# A minibinder on the helices and loops of an acyl carrier protein

The binder covered a mixed surface on an acyl carrier protein from Spirosoma: an acidic helix, an adjoining aromatic patch, and a long stretch rich in glycine, proline and hydrophobic residues.

Target sequence: MHEEPVQRPTFDEFTLFIREVVGYPNRKAVTPETLFENDMGVTGDDGVDLLEATEKRFNTDWTDFRAVFNLKPDEYLFGPEGFGLFPLWWLGIGRKPIIRPLTVGELYAVVCRTMRA

Starting binder, 92 residues: GENELIEFLIKIAKELVEYVIESFKDKSFFGSVYFYAFQALDLFEFLYSKNLSEEIRKKVKELKEYLEANMDKARGDSEIKKEIFERLKELQ

Folding the sequences together gives this model.
Amino acid sequence: MHEEPVQRPTFDEFTLFIREVVGYPNRKAVTPETLFENDMGVTGDDGVDLLEATEKRFNTDWTDFRAVFNLKPDEYLFGPEGFGLFPLWWLGIGRKPIIRPLTVGELYAVVCRTMRA
Amino acid sequence: GENELIEFLIKIAKELVEYVIESFKDKSFFGSVYFYAFQALDLFEFLYSKNLSEEIRKKVKELKEYLEANMDKARGDSEIKKEIFERLKELQ
């Protein structure tokens, strides 16, 4: 039985999806180096929503999420916003998280690498 | 007194756990949600070190280890997510 090839989006198709989810203006450029957080303002829960939407849209296998994104134990995607759990590390409680920047190109590469057949 | 202060801080920690559980229930442990979960456990470690229950320290330590081992699998897997939530509730 022949299985059909996995259809990966082009980068341009991927950026159209990203613009739609983020609400990013068409006249602003999106390149592989564009940063979701610093350039597009995607932080906190918006970042979680983006990842969930991406996983759903492209049917990716992110069962082992931290390995898929090559996250070290103290590294996280998307920084906190608002007054969640206040930065307790200022009081010596816990450890300051490292927020790892994520580019559009990196997410695209992860999607292409992890799309299910 | 000083016992009243400790009891108040424990109440605050339990309210923070409830906040973290509510933030998790509809999320897939991406991004900053993991950070909030670990912060709640670090706060419990701090507060229980002041109250010196060895059983609770062990529960917190073991839950941190369980969370680290299973966070990426907790996404969409109702049994792992249920286990995490049950053990977080045990700290309240």
């Amino acid at each position: 039985m022949h299985e059909e090839p996995v259809q990966r989006p082009t980068f341009d198709e991927f950026t159209l999806f990203i613009r739609e989810v983020v609400g990013y203006p068409n006249r602003k450029a999106v390149t592989p180096e564009t940063l979701f957080e610093n350039d597009m303002g995607v932080t906190g829960d918006d970042g979680v929503d983006l990842l969930e939407a991406t996983e759903k849209r492209f049917n990716t296998d992110w069962t082992d999420f931290r390995a898929v994104f090559n996250l070290k134990p103290d590294e996280y995607l998307f920084g906190p916003e608002g007054f969640g759990l206040f930065p307790l590390w200022w009081l010596g409680i816990g450890r300051k998280p490292i927020i790892r920047p994520l580019t559009v190109g990196e997410l695209y590469a992860v999607v292409c690498r992890t799309m299910r057949a | 007194g000083e016992n009243e202060l400790i009891e108040f801080l424990i109440k605050i920690a339990k309210e923070l756990v409830e906040y973290v559980i509510e933030s998790f229930k509809d999320k897939s442990f991406f991004g900053s949600v993991y950070f909030y979960a670990f912060q709640a456990l670090d706060l419990f470690e701090f507060l229980y070190s002041k109250n010196l229950s060895e059983e609770i320290r062990k529960k917190v330590k073991e839950l941190k280890e369980y969370l680290e081992a299973n966070m990426d699998k907790a996404r969409g897997d109702s049994e792992i997510k249920k286990e995490i939530f049950e053990r977080l509730k045990e700290l309240q």

All structures and binding effects described here were computed, not measured. Each mutant was built on the current lead, at first the starting binder, and compared with it.

## The aromatic patch and the first helix

The first mutant combined F30H, Y34F and F35G. Binder F30, in a loop, lay against target L51, E52, W62 and F65; on the second helix, Y34 met target Y76, and F35 met Y76, P80 and P97. Computationally, this binder compared unfavorably with the current lead. It had no reliable placement on the target. Losing hydrophobic surface may have hurt, but no one mutation could be blamed.

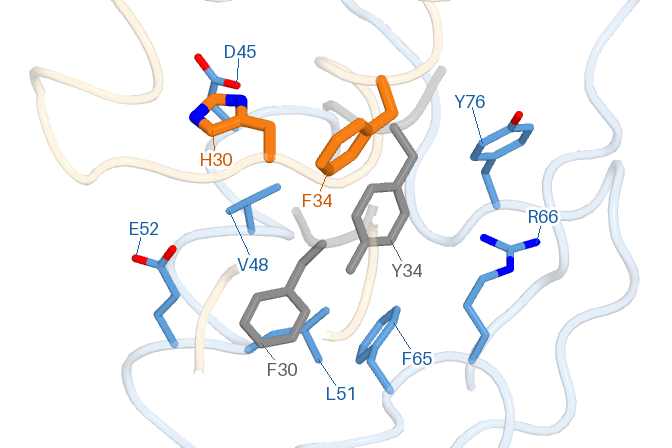
F30H and Y34F on the earlier design's pose, near target L51, E52, F65 and Y76, with old side chains gray, new ones orange and target residues blue. Each close-up shows one of several predicted models, with close polar atoms joined by dashes; the discussion ignores those that don't recur across predictions.

L16R and D26K both fell on the first helix, where L16 had no stable contact and D26 grazed target E52. The binder was now predicted to bind far more readily, and became the current lead. R16 only brushed target F86, and K26 still grazed E52. Elsewhere, binder I12 gained target L88, and I80 and E83 engaged target R66, while K27 lost its salt bridge to target D49 and S28 its hydrogen bond to E52. Added positive charge plausibly suited the acidic target, though the mutations' separate shares were unknown.

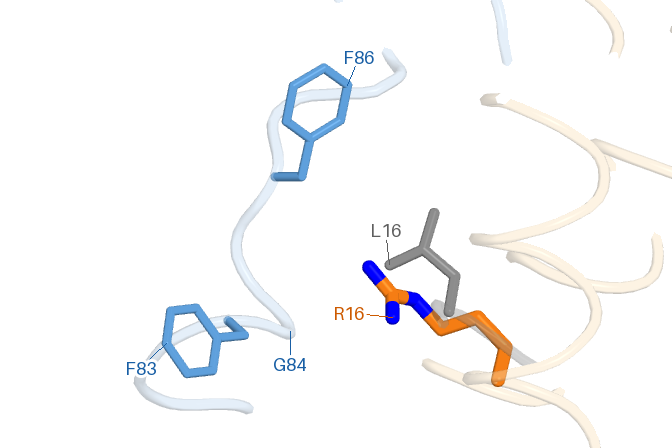
L16R near target F83, G84 and F86, with the old binder laid onto the new pose.

F30G removed the ring that lay against target L51, E52, W62 and F65. Predicted affinity held steady. The glycine only skimmed target V48 and L51, and binder R75 lost its salt bridge to target E55, while F38 settled against target Y76. Despite its many contacts, the ring seemed dispensable.

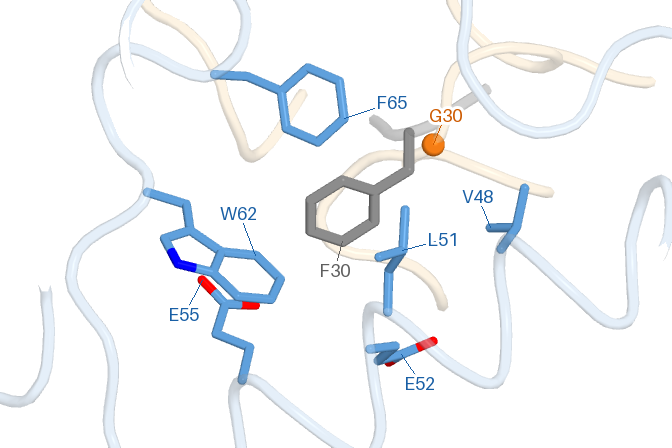
F30G among target L51, E52, W62 and F65.

## The second helix and the charged rim

F38W enlarged a residue that lightly touched target R66 and Y76. Modelled binding trailed that of the current lead. The tryptophan rested on Y76, but binder I12, Y34 and E83 lost target L88, F65 and R66, respectively. The bigger ring probably unsettled the surrounding fit.

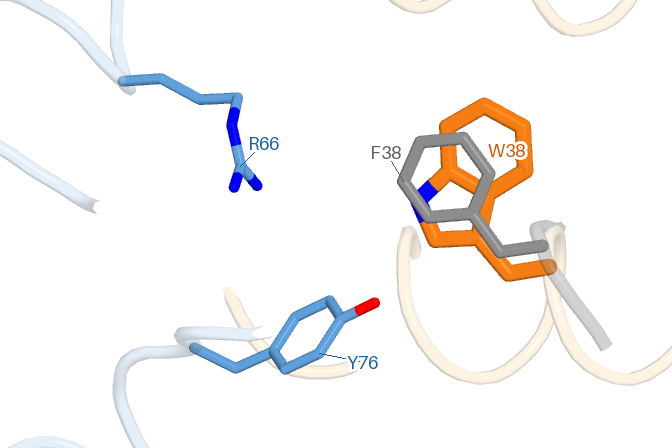
F38W beside target R66 and Y76.

I12L, R16M and R75Y came together. Binder I12 sat on target F86 and L88, R16 brushed F86, and R75 paired with target E55. Computationally, the mutant bound less well than the current lead. L12 kept only F86, M16 grazed L88, and Y75 hydrogen-bonded to E55. The contact between binder L43 and target I93 went, as did the E83 salt bridge. Thinner packing or reduced positive charge could have been responsible.

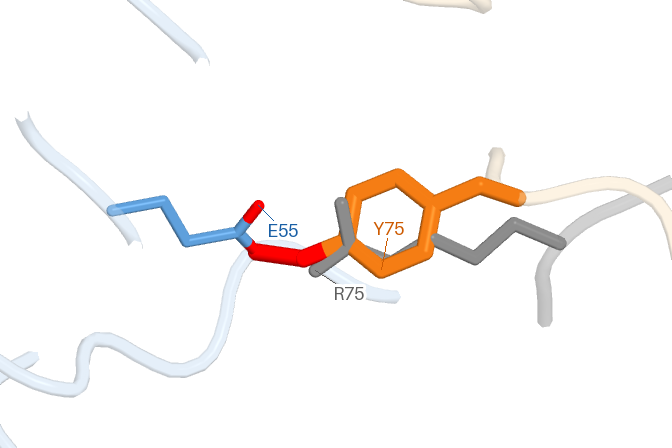
R75Y beside target E55.

F30K, D42T and E79R changed the ring on the aromatic patch, an aspartate against target G94, and a fourth-helix glutamate just reaching target D64. The binder was expected to bind much less readily. No dependable pose emerged. Lysine on a hydrophobic patch was one suspect, and the loss of D42 another.

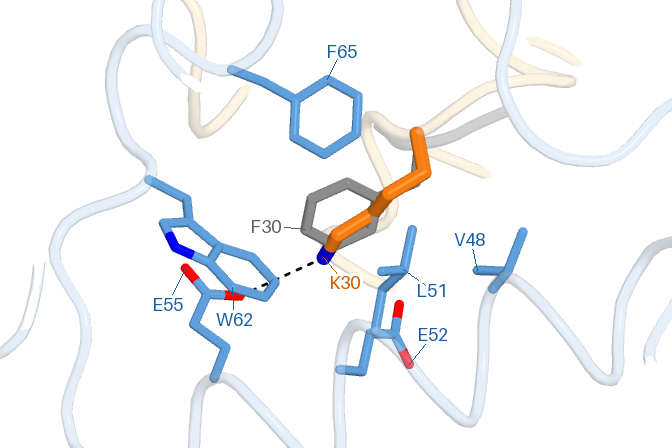
F30K near target L51, E52, W62 and F65.

K26A and R75E replaced the residues grazing target E52 and pairing with E55. Computed affinity was about unchanged. Neither new residue held a contact, while binder S78 gained a backbone hydrogen bond with target D64. Neither positive charge appeared essential.

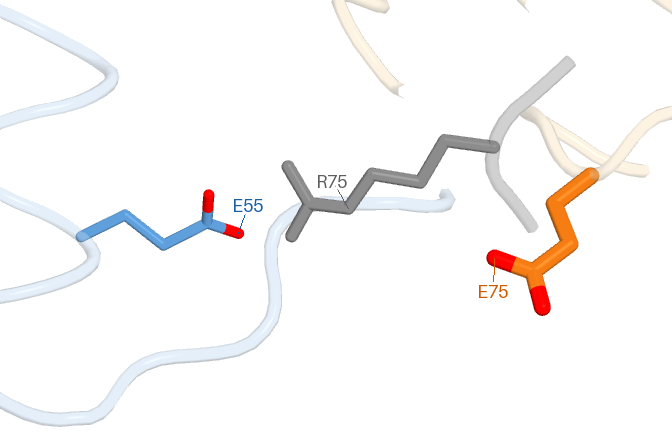
R75E near target E55.

In the mutant with L5F and Q39G, the original leucine had skimmed target L91 and the glutamine had lain against L88. Predicted binding fell short of the current lead's. F5 packed against L91, and binder R16 and Y36 gained target L88 and F83, but G39 made no lasting contact. Glycine may have left a gap and loosened the helix, although it was not tested alone.

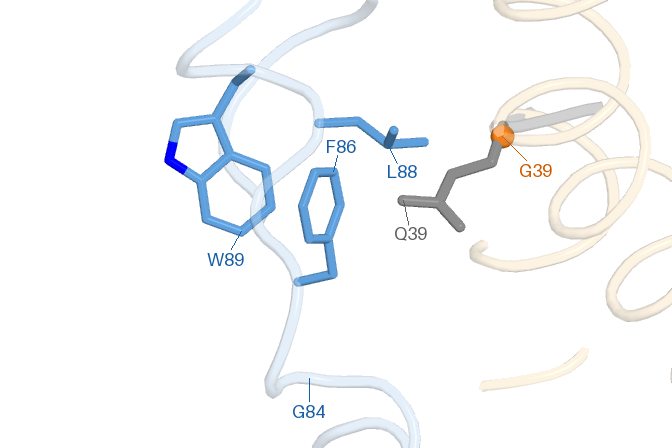
Q39G near target F86, L88 and W89.

S32N altered a serine resting on target P80. In the calculations, it bound comparably to the current lead. The asparagine hydrogen-bonded to target D45 instead, apparently an even trade.

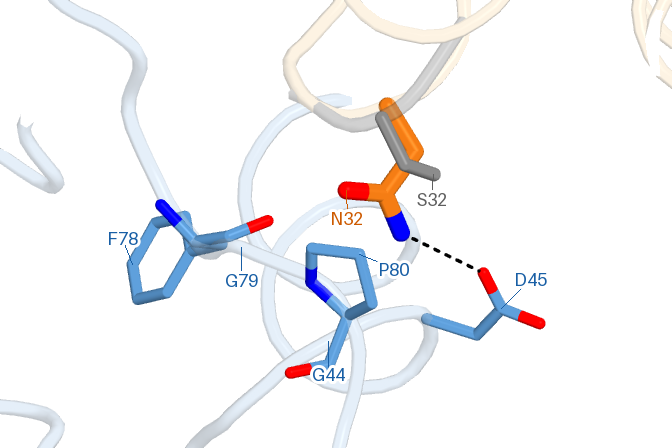
S32N among target D45, G79 and P80.

## The hydrophobic stretch

R16L, F35M and R75K replaced the residues brushing target F86, covering Y76, P80 and P97, and pairing with E55. The binder was predicted to engage the target far less readily. L16 met target L85, M35 kept the old partners and added I99, and K75 kept the salt bridge and reached W62. However, the pose shifted: binder K27 and S28 regained their starting bonds, while F8, L9 and I12 came off target F86, I93 and L88. Local gains seemingly could not repay the loss of first-helix packing.

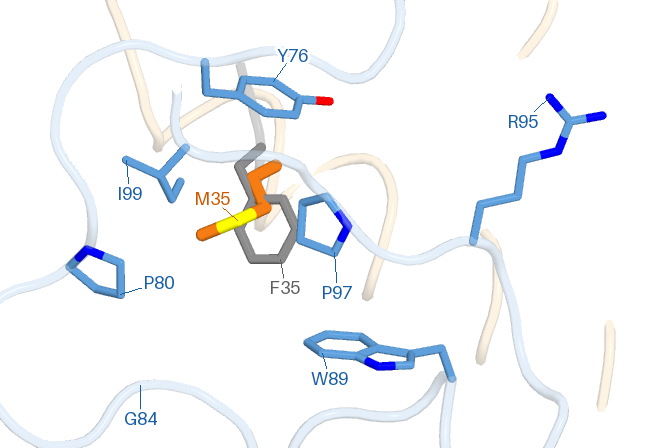
F35M among target Y76, P80, P97 and I99.

F46I changed only the ring that lay on target I93. Predicted affinity declined sharply. The isoleucine still touched I93, but the binder shifted and the same first-helix contacts were lost, despite new ones to target W89, I93 and R95. A broad side chain here probably helped seat the whole binder.

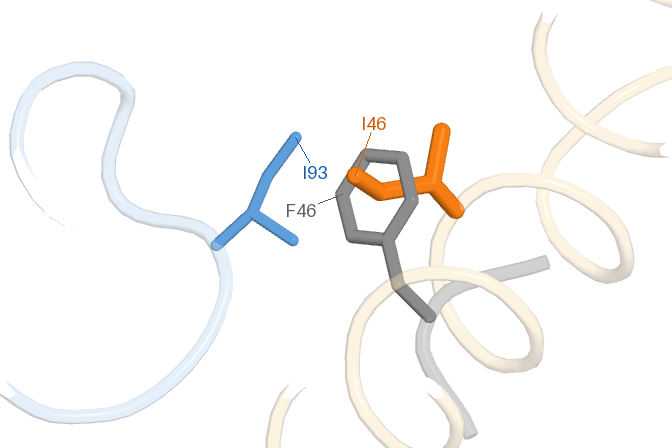
F46I beside target I93.

R16L and F30K were then paired, replacing the arginine near target F86 and the ring on the aromatic patch. Modelled binding lagged far behind the current lead's. The binder found no settled position. Each mutation had already appeared in a poor mutant, so either could have contributed.

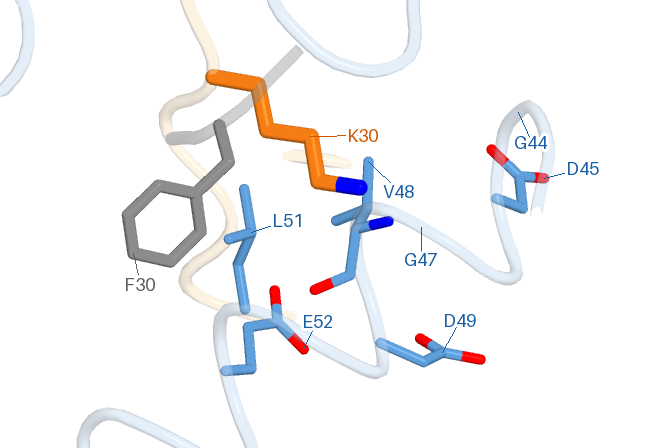
F30K on the earlier design's pose, near target V48, D49, L51 and E52.

F30L, D42A and F46L altered the contacts with the aromatic patch, target G94 and target I93, respectively. Computationally, this binder compared very unfavorably with the current lead. Again the pose was uncertain. The result echoed both the earlier loss of D42 and the shrinking of F46, without separating them from F30L.

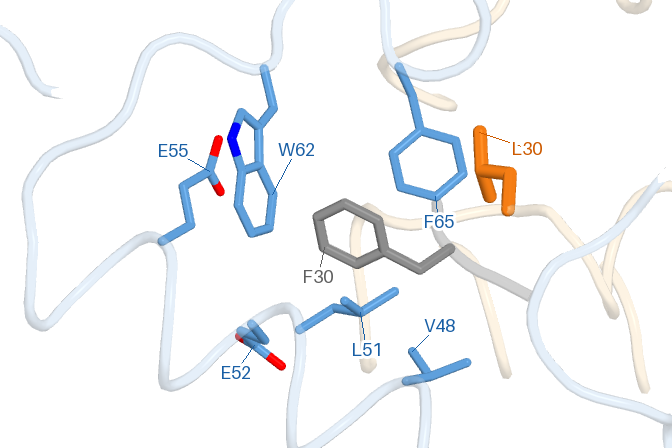
F30L near target L51, E52, W62 and F65.

## The acidic helix and its surroundings

R16E reversed the charge near target F86, and F29Y added a hydroxyl to a loop ring lying on target F65. The binder was now expected to bind less readily. E16 skimmed target G84, L85 and F86, Y29 grazed V48, and binder I12 lost L88. Either mutation might have disturbed the fit.

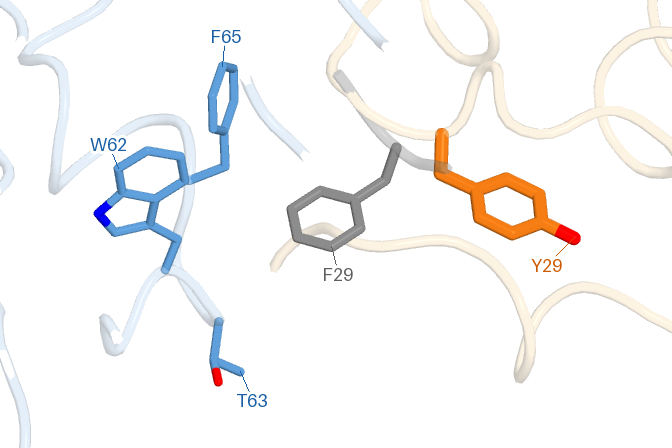
F29Y, made together with R16E, near target W62, T63 and F65.

F29Y was then made alone, on the same ring against target F65. Computed affinity stayed level. The tyrosine only lightly touched target E52 and F65. This implicated R16E in the preceding decline, perhaps because an acid suited this acidic target poorly.

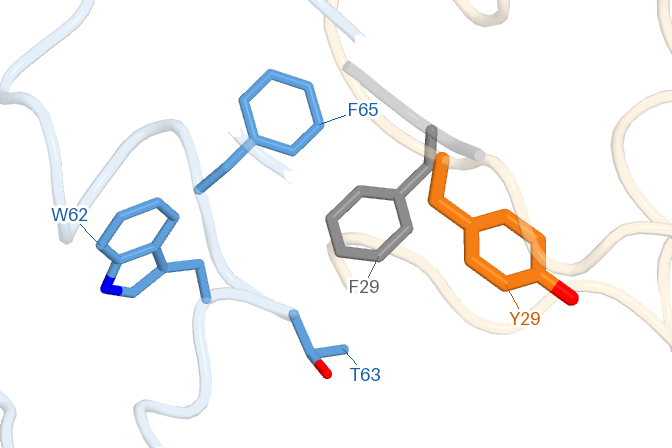
F29Y alone near target W62, T63 and F65.

K27R changed a loop lysine that had no stable contact in the current lead. Predicted binding surpassed that of the lead, and the mutation was carried forward. R27 lay along target D45 and V48 and formed salt bridges with D45 and D49. Binder S28 and S32 gained hydrogen bonds to target E52 and F78, although R75 lost its bridge to E55. The broad guanidinium group likely spanned the two acids as lysine could not.

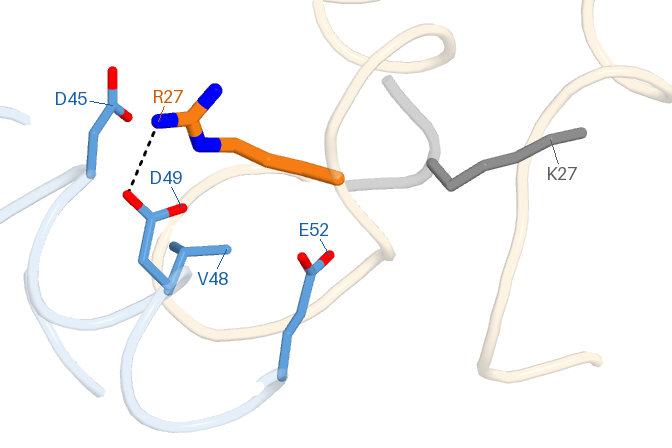
K27R with target D45, V48, D49 and E52, with the old binder laid onto the new pose.

Y48L changed a second-helix residue with no regular target partner. Computationally, the mutant bound much like the current lead. The leucine also stayed clear of the target, as fitted a position outside the interface. Binder Y34 gained a hydrogen bond to the backbone of target E75, and R27 lost its packing against D45.

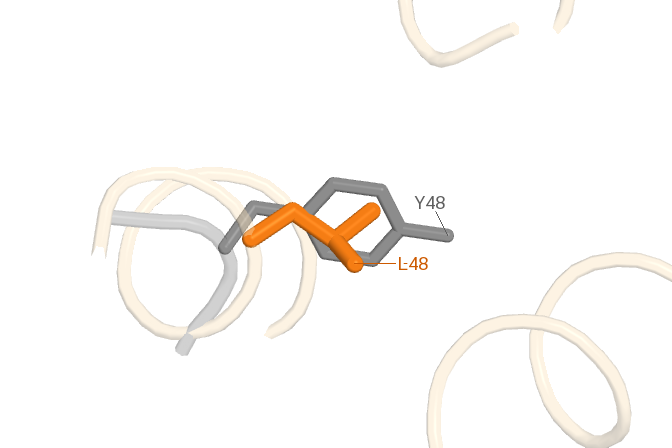
Y48L, with no target residue close enough to be drawn.

F30L, F46W and E79K came together. Binder F30 covered target L51, E52, E55, W62 and F65, F46 lay on I93, and E79 sat against D64. The binder was predicted to bind more readily, and took over as the lead. L30 kept all but E55, W46 stayed on I93, and K79 formed a salt bridge with D64 and a backbone hydrogen bond with target T63. Binder Y19 also gained target F83. Turning a like-charge pair into an attractive one and broadening the ring on I93 both made chemical sense, but neither was isolated.

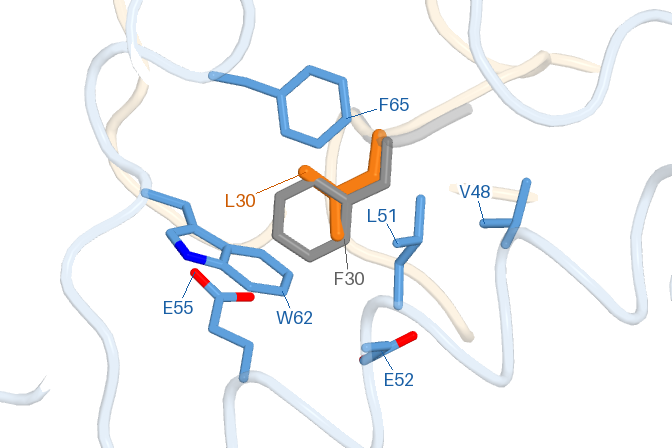
F30L among target L51, E52, W62 and F65.

## The interface as a whole

That mutant was the best overall, with a confidently modelled interface and far better predicted binding than the start. It carried L16R, D26K, K27R, F30L, F46W and E79K.

Final binder: GENELIEFLIKIAKERVEYVIESFKKRSFLGSVYFYAFQALDLFEWLYSKNLSEEIRKKVKELKEYLEANMDKARGDSKIKKEIFERLKELQ

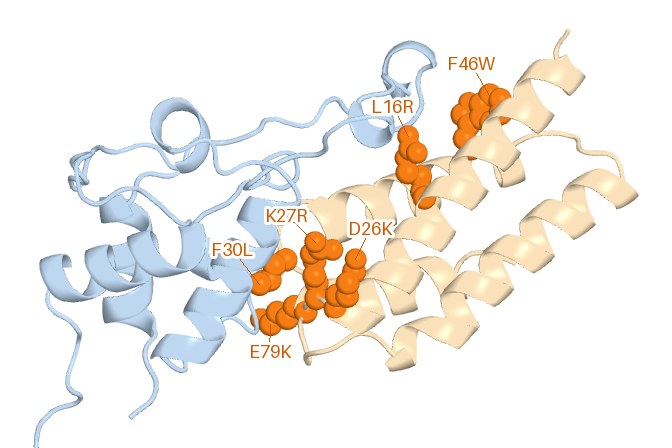
The final complex, with the target pale blue, the binder pale orange and side chains that differ from the start as orange spheres.

The predictions favored hydrophobic packing of binder F8, L9, I12 and L43 against target F86, L88 and I93, with a large aromatic at binder 46. Binder Y34 and F35 covered target Y76, and Q39 and D42 lay on L88 and G94; replacements at these positions fared poorly, though only in combinations.

They also favored well-placed charges: arginine at binder 27 for target D45 and D49, arginine at 16, which finally hydrogen-bonded to the backbone of target F83, and probably lysine at 79 for target D64. Binder E83 complemented target R66. Binder positions 26, 29, 32, 48 and 75 tolerated the changes tried, and 30 accepted glycine or leucine.

The predictions argued against a smaller aliphatic residue at binder 46, tryptophan at 38, an acid at 16 and, less certainly, lysine or histidine at 30. New contacts were not enough when the first helix lost its hold on the target's hydrophobic stretch.